# Side-chain swaps in a minibinder against an ArsR family regulator

The site on this bacterial ArsR family transcriptional regulator posed a problem of mixed chemistry. Its largely helical surface set leucine, methionine and phenylalanine beside charged and polar groups, so a binder had to cover greasy side chains without stranding their water-loving neighbors. All structures and outcomes described here came from prediction, and none was measured in a laboratory.

Target sequence: MGLDSQESSEHLRSIFKALGDPIRLRLFSLLTHEELCVCHLTESLKLPQSTVSRHLGVLRSAGLVSTRREGKWMHYRLAEDVPKQLIEMAGPLADRPADGERGECSSLA

Starting binder sequence: SLERLEEIIEERLKQFRRPARKFMREHGEEGGDEDEEEIEQQFTIALLGDIISNSPKNSPQRKVAARRLRKAAKSDKVSEETREAVEELLSQ

A model of the two together, with the target as the first chain:
Amino acid sequence: MGLDSQESSEHLRSIFKALGDPIRLRLFSLLTHEELCVCHLTESLKLPQSTVSRHLGVLRSAGLVSTRREGKWMHYRLAEDVPKQLIEMAGPLADRPADGERGECSSLA
Amino acid sequence: SLERLEEIIEERLKQFRRPARKFMREHGEEGGDEDEEEIEQQFTIALLGDIISNSPKNSPQRKVAARRLRKAAKSDKVSEETREAVEELLSQ
Repeated sequence: MGLDSQESSEHLRSIFKALGDPIRLRLFSLLTHEELCVCHLTESLKLPQSTVSRHLGVLRSAGLVSTRREGKWMHYRLAEDVPKQLIEMAGPLADRPADGERGECSSLA
Repeated sequence: SLERLEEIIEERLKQFRRPARKFMREHGEEGGDEDEEEIEQQFTIALLGDIISNSPKNSPQRKVAARRLRKAAKSDKVSEETREAVEELLSQ
């Protein structure tokens, strides 16, 4: 990541704004453990998919997550350049996804 | 016990603040102590809000988190927008 100090300061604010929300902090925490389909994230948070997708969009815009489409399913994972300090901060917040979440998205079969 | 639960929450807050400060030093401008305090309050609010949202209503951890969130929202470092969001969260 080749950010200079001015862009780094604006990027830093964007990251903290994105993570300064309880829903987005939990989404980010879940994704520190593994790549997850949007359906698993929706079930884990017990929120409408439109709400979860909107928050994931904010995380993606901040450069914290990336997407992978597999057929009709959208998968999310941490972006490659996420600093390890943020991963260490957020990882312990959420437990790893439950066993049921791994069996509900056909792309995980 | 409530005392132990408050200690656990405080430890988790410290765990969030240390990596955030390290990250800010490596990538941020020399924004001074005021930027760090604002960011720490933002993460404090996010963590406490997460505990509230993922704890059963009337659970001890939700009560402790709500009390601390109410206190955090009184800080001079909290914007009006954030204070309104906290009040909405606490009304759940």

In the starting model, the 92-residue binder met the target with its first two helices. Binder Phe16, Phe23 and Phe43 lay against nonpolar side chains, while binder Asp35 and Asp50 formed salt bridges with target Arg13 and Arg26, respectively. Each mutant was built from, and compared with, the best design so far, called the incumbent. Swaps always refer to binder positions.

## F23Y

F23Y left predicted affinity about the same. In helix 1, binder Phe23 had rested against target Leu12, Phe16, Pro83, Gln85 and Leu86. Tyrosine kept these partners except Leu86, and its hydroxyl apparently added nothing useful in these mostly nonpolar surroundings. Phenylalanine was retained.

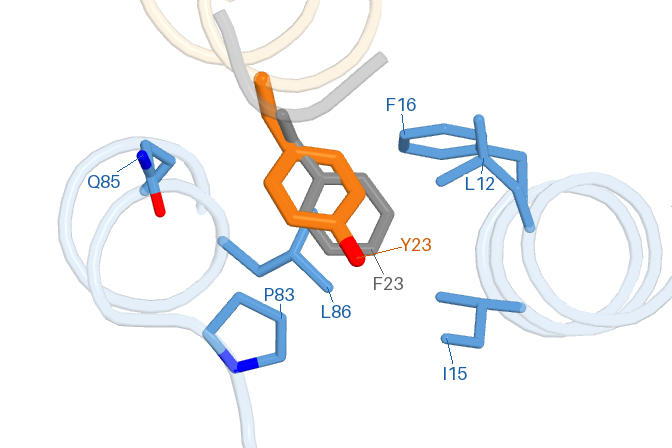
F23Y beside target Leu12, Phe16, Pro83 and Leu86, with the old side chain in gray, the new one in orange and target residues in blue. Dashes in these pictures mark polar contacts in a single prediction; the text follows the consensus of the predictions, so the two can differ.

## D35E/A46K

D35E/A46K ranked far worse. The mutant could not be placed reliably on the target, so its contacts were unknown. Both swaps lay in helix 2, where Asp35 had paired with target Arg13 and Ala46 had sat against target Gly20 and Asp21. Glutamate preserved the charge, whereas lysine put a long cation where a methyl group had fitted. Crowding at position 46 was therefore the likelier cause, although this pair did not isolate it.

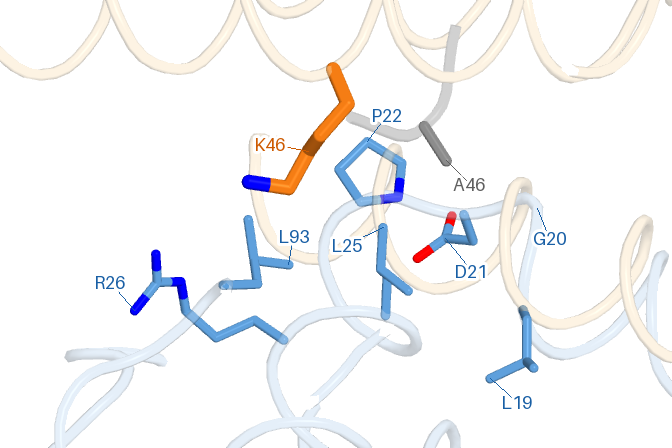
A46K laid onto the earlier design's pose, near target Gly20, Asp21, Leu25 and Arg26.

## R12W

With R12W, predicted affinity fell sharply. Binder Arg12, in helix 1, had only grazed target Leu93, and the tryptophan mutant yielded no dependable model of the complex. A rigid indole may have been hard to fit where a flexible, charged chain could turn toward water, but so faint an original contact did not explain the size of the loss.

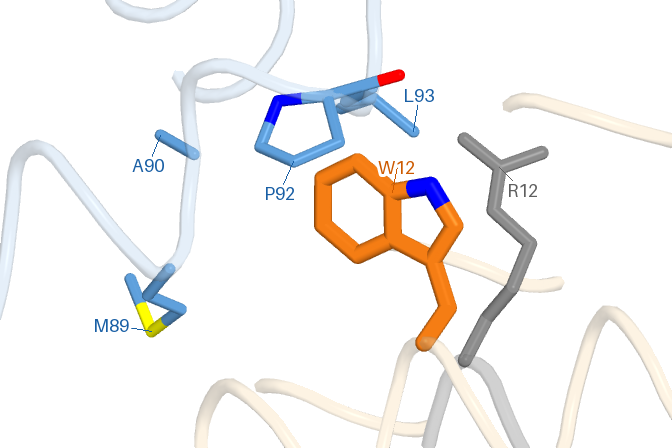
R12W laid onto the earlier design's pose, near target Met89, Pro92 and Leu93.

## F16Y

F16Y ranked about level with the incumbent. Binder Phe16, in helix 1, had lain against target Leu25, Met89 and Leu93, whereas tyrosine kept only Leu93. Binder Gln42 also stopped resting on target Gly20. The hydroxyl may have suited this greasy patch less well, but the lost contacts carried no clear penalty. The starting design remained the incumbent.

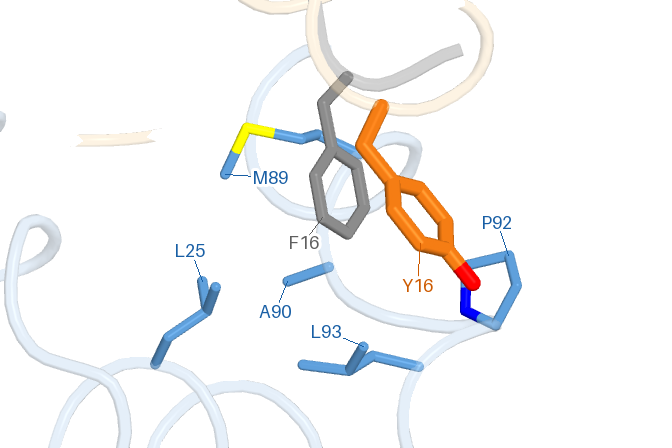
F16Y with target Leu25, Met89 and Leu93.

## N54Q

N54Q made the modelled interaction stronger. Both amides at this helix 2 position leaned on target Arg26, and the only other change was that binder Gln42 no longer lay against target Gly20. The extra methylene may have let glutamine fit better along the arginine, though the contacts offered no clear explanation. This mutant became the incumbent.

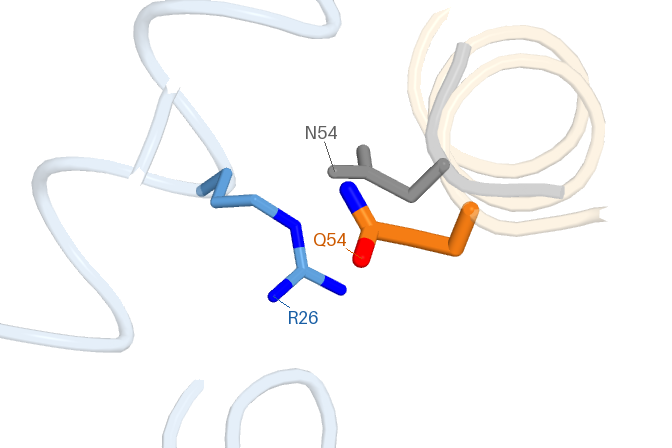
N54Q next to target Arg26.

## P19H/G28S

P19H/G28S ranked better. In helix 1, histidine kept the contact that proline had made with target Met89. In the following loop, serine merely brushed target Leu12, as glycine had. Binder Gln42 regained its contact and backbone hydrogen bond with target Gly20. Replacing proline could have steadied the helix by restoring a backbone NH, and replacing glycine could have stiffened the loop, but the effects were not separated. Both swaps were carried forward.

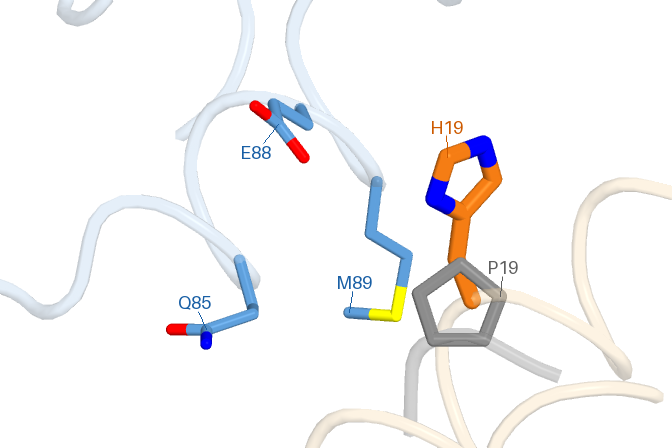
P19H near target Gln85, Glu88 and Met89.

## F23L/H27E/F43L

Predicted affinity rose with F23L/H27E/F43L. Binder Leu23 reached all the partners of the former phenylalanine, so an aromatic ring was not required there. Later in helix 1, Glu27 kept histidine's contact with target Leu12 but not with Pro83. In helix 2, Leu43 stayed on target Phe16, Leu19 and Met89 and gave up Gly20.

Elsewhere, binder His19 gained a hydrogen bond to target Gln85, binder Lys22 settled against the same residue, and binder Ala20 met target Phe16. Binder Glu26 lost its hydrogen bond to target Gln85, and binder Gln42 lost its hold on target Gly20. Smaller side chains may have let the helices seat differently, although no single swap could be credited. All three entered the incumbent.

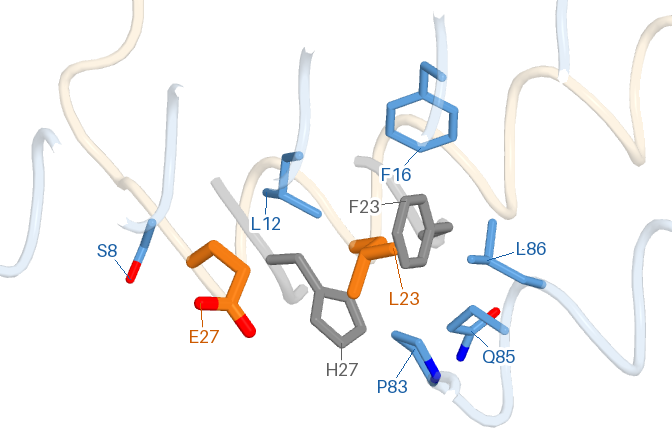
F23L and H27E with target Leu12, Phe16, Pro83, Gln85 and Leu86.

## G31M/Q42M

G31M/Q42M was computed to be favorable. Binder Gly31, in the loop, had made no lasting contact, whereas methionine reached target Ser9 and Leu12. In helix 2, Gln42 had only skimmed target Phe16, Lys17 and Gly20, while Met42 lay firmly against Phe16 and Lys17. Binder Glu30 also gained contact with target Ser5. Flexible, nonpolar methionine suits an aromatic face or the carbon stem of a lysine, so the gain plausibly came from covering more such surface. The two swaps were adopted together.

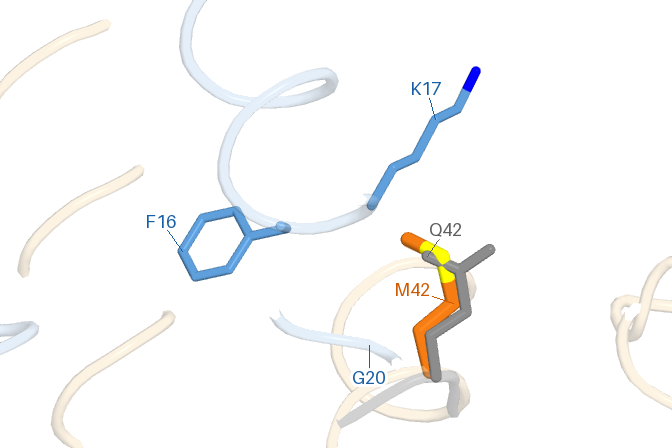
Q42M with target Phe16, Lys17 and Gly20.

## A85I

A85I brought no clear change in predicted affinity. Binder Ala85, in helix 4, had made no steady contact. Isoleucine reached target Pro22, and binder Leu89 joined it there. The pairing was chemically reasonable but perhaps too peripheral to matter, and alanine was kept.

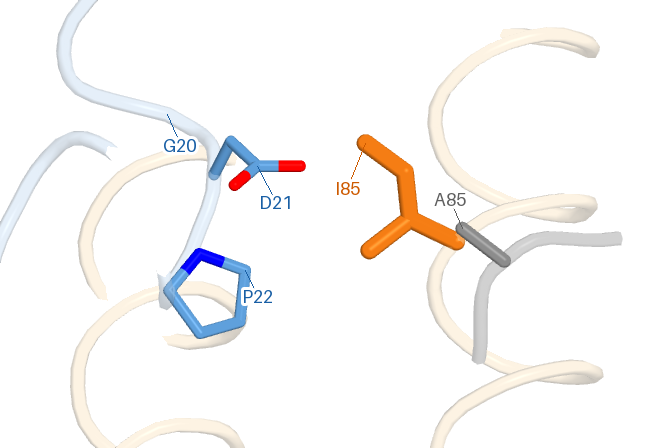
A85I near target Gly20, Asp21 and Pro22.

## L23V/E29Q/L43F

The modelled interaction became much weaker with L23V/E29Q/L43F. Binder Val23 kept target Phe16, Pro83, Gln85 and Leu86 but no longer reached Leu12. In the loop, Gln29 rested on target Ser5, which glutamate had only grazed, and Met31 lost target Ser9. Binder Phe43 added target Leu19 to the Phe16 and Met89 contacts of leucine.

Valine was a plausible culprit, being shorter and less suited to a helix than leucine, and phenylalanine, tyrosine and leucine had each reached target Leu12 from this position. The other swaps could not be cleared, however, and none was kept.

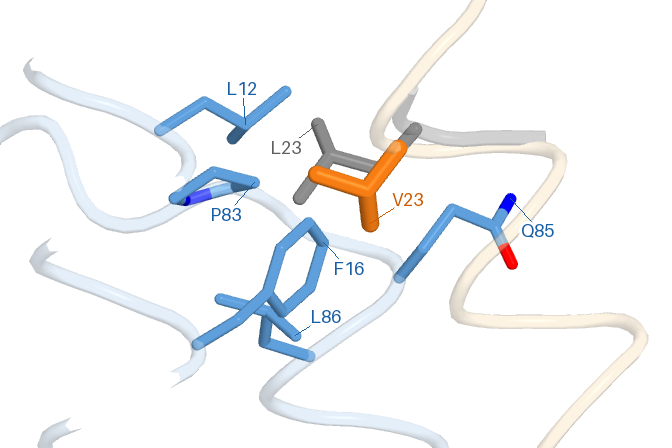
L23V with target Leu12, Phe16, Pro83 and Leu86.

## F16K/E27W/E29L

Predicted affinity was far lower for F16K/E27W/E29L. The binder shifted on the target. Its Lys16 kept target Leu93 and hydrogen-bonded to the backbone of Met89, but lost the nonpolar contacts of phenylalanine with Leu25 and Met89. Binder Trp27 spread from target Leu12 onto Phe16 and Pro83, and binder Leu29 moved from the edge of target Ser5 to Ser9 and Leu12. Meanwhile, binder Ala20, Lys22 and Leu23 lost target Phe16, Gln85 and Leu12, respectively.

Tyrosine at position 16 had shed the same nonpolar contacts harmlessly, so that loss alone was an unlikely explanation. A charge in the greasy patch, or new bulk displacing established contacts, fitted the result better.

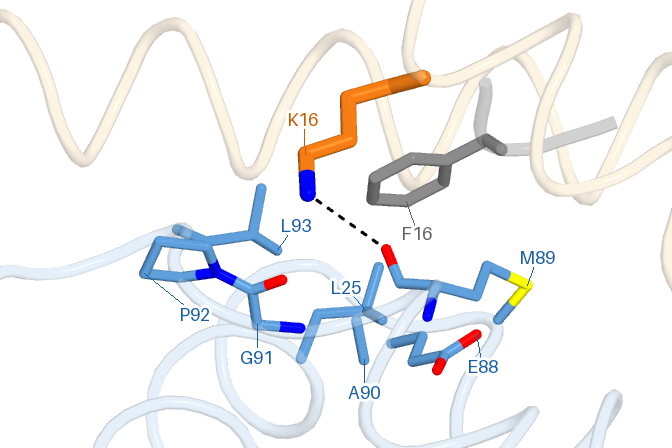
F16K near target Leu25, Met89 and Leu93.

## E29G/R68L/A85I

E29G/R68L/A85I was computed to be roughly neutral. Glycine removed the faint contact between the binder loop and target Ser5. Position 68 in helix 3 and position 85 in helix 4 had no steady partner before or after, although binder Leu89 again reached target Pro22. These swaps apparently lay too far toward the margins to count, and the incumbent stood.

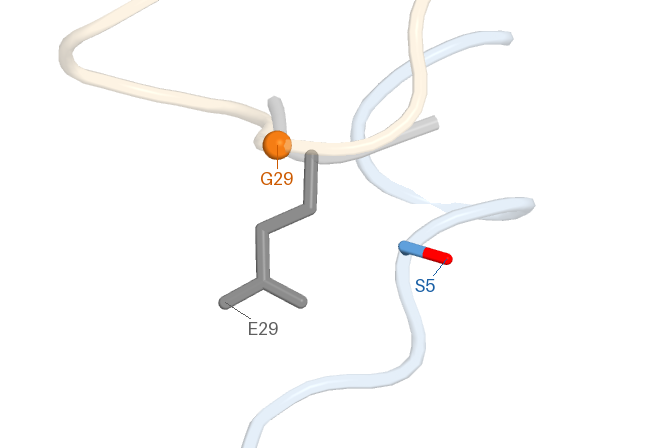
E29G beside target Ser5.

## E30N/D35E

For E30N/D35E, predicted affinity was essentially unchanged. Binder Glu30 had lain against target Ser5 and Gln6 and hydrogen-bonded to the Gln6 backbone, while the shorter asparagine only brushed these residues and Ser9. Binder Glu35 preserved the salt bridge to target Arg13 and also lay along its side chain. Neither swap was kept, but the tolerance of glutamate here pointed further toward A46K as the cause of the large loss with D35E/A46K.

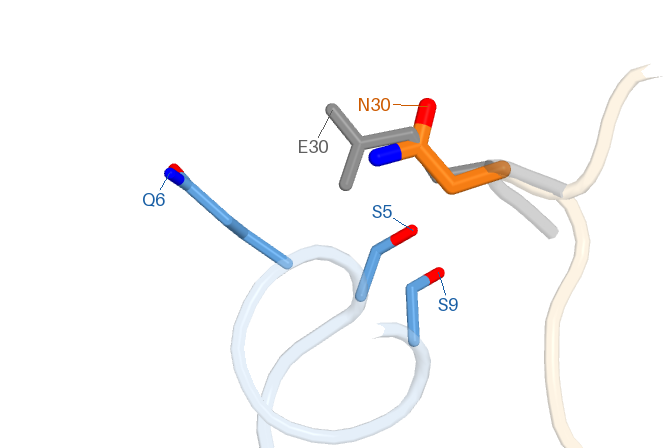
E30N with target Ser5, Gln6 and Ser9.

## A20E/K22Y/M42Y

A20E/K22Y/M42Y was computed to be strongly unfavorable. No trustworthy arrangement of the complex emerged. In the incumbent, binder Ala20 and Met42 had both touched target Phe16, with Met42 also on target Lys17 and binder Lys22 on target Gln85. A carboxylate in place of the small alanine could have been buried against the aromatic ring, and either tyrosine could have crowded its neighbors. The individual contributions remained unknown.

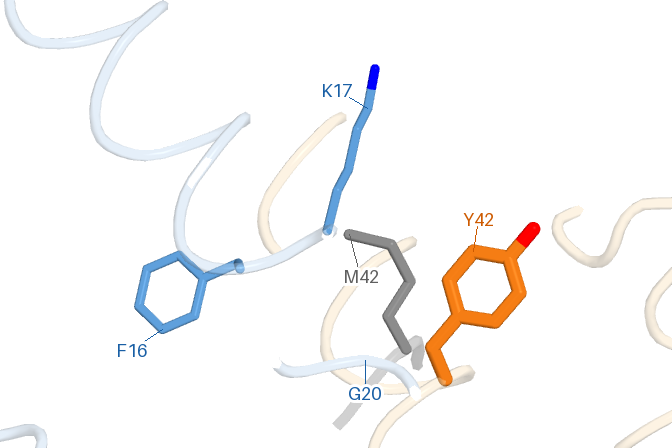
M42Y laid onto the earlier design's pose, near target Phe16, Lys17 and Gly20.

## E30D/A85I

E30D/A85I ranked about the same as the incumbent, which was retained. Binder Asp30 stayed on target Ser5 but lost glutamate's contact and backbone hydrogen bond with Gln6, consistent with its shorter reach. Binder Ile85 once more met target Pro22, and as before that contact brought no evident benefit.

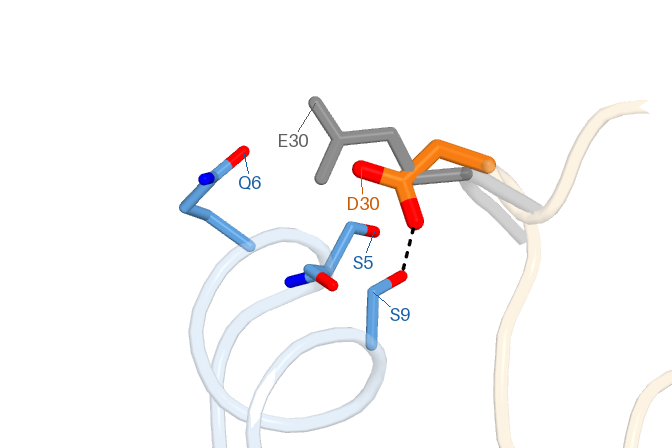
E30D with target Ser5, Gln6 and Ser9.

## S28G/E30N

The modelled interaction held steady with S28G/E30N. Binder Ser28, which hydrogen-bonded to target Ser9 in the incumbent, lost that bond on reverting to glycine. Binder Asn30 gave up target Gln6 but hydrogen-bonded to Ser5 and, through its backbone, to Ser9. The backbone of binder Glu27 gained a bond to target Ser8, while binder Met24 lost target Phe16. The loop seemed to trade one set of polar contacts for a comparable one, and neither swap was adopted.

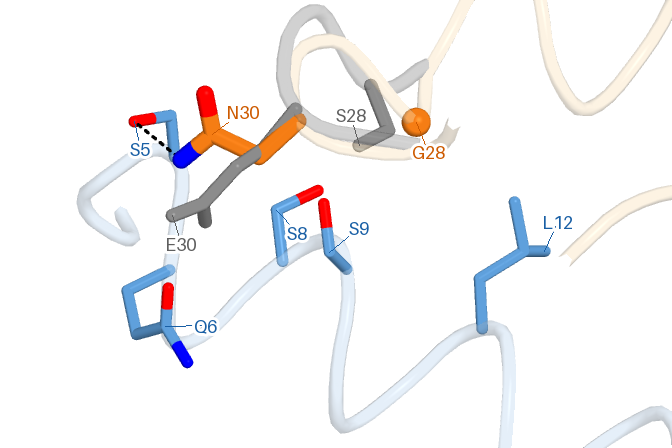
S28G and E30N near target Ser5, Gln6, Ser8, Ser9 and Leu12.

## E30D/A66K/S91A

E30D/A66K/S91A made no clear difference to the ranking. Binder Asp30 again kept only target Ser5, while position 66 in helix 3 and position 91 in helix 4 stayed clear of the target. The result suggested that the hydrogen bond to target Gln6 was dispensable, and the incumbent was unchanged.

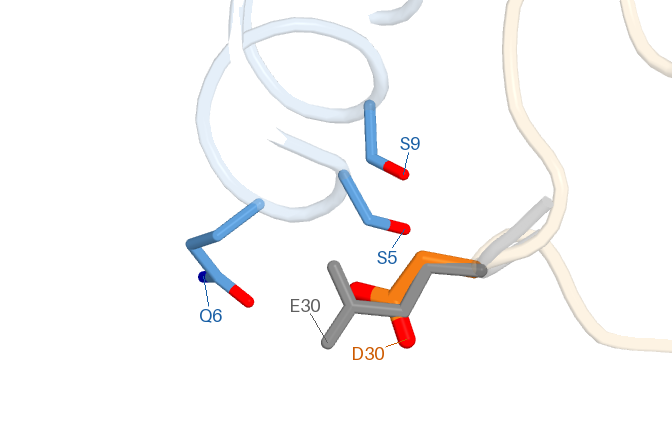
E30D beside target Ser5, Gln6 and Ser9.

## The final design

The best design overall was the incumbent established by G31M/Q42M, which carried P19H/F23L/H27E/G28S/G31M/Q42M/F43L/N54Q. It ranked far better than the start, and its interface was predicted with confidence.

Final binder sequence: SLERLEEIIEERLKQFRRHARKLMREESEEMGDEDEEEIEQMLTIALLGDIISQSPKNSPQRKVAARRLRKAAKSDKVSEETREAVEELLSQ

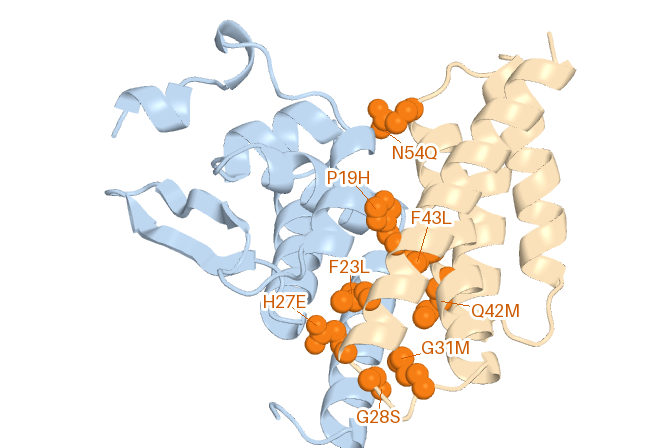
The final complex, with the target in pale blue, the binder in pale orange and side chains that differ from the start as orange spheres.

## What the predictions favor at this site

The predictions favored a nonpolar center built around target Leu12, Phe16 and Met89. Binder Ala20, Leu23, Met24, Ile39, Met42 and Leu43 surrounded target Phe16, and binder Met31 extended the cover to target Leu12. Position 23 accepted leucine or an aromatic ring, each long enough to reach target Leu12. Position 16, facing target Leu25, Met89 and Leu93, accepted phenylalanine or tyrosine. Flexible aliphatic side chains at 23, 31, 42 and 43 all arrived in combined swaps, so their separate worth remained uncertain.

Around that center, the favored designs matched polar groups: an acid at binder position 35 for target Arg13, Asp50 and Gln54 for target Arg26, and histidine at 19 for target Gln85. The binder's polar loop contacts at 28 and 30 appeared interchangeable, and added contact with target Pro22 earned nothing.

The predictions argued most directly against tryptophan at binder position 12. On the weaker evidence of combined swaps, they also argued against large charged residues in place of Ala20 or Ala46, lysine at 16, valine at 23, and bulky aromatics at 22, 27 or 42.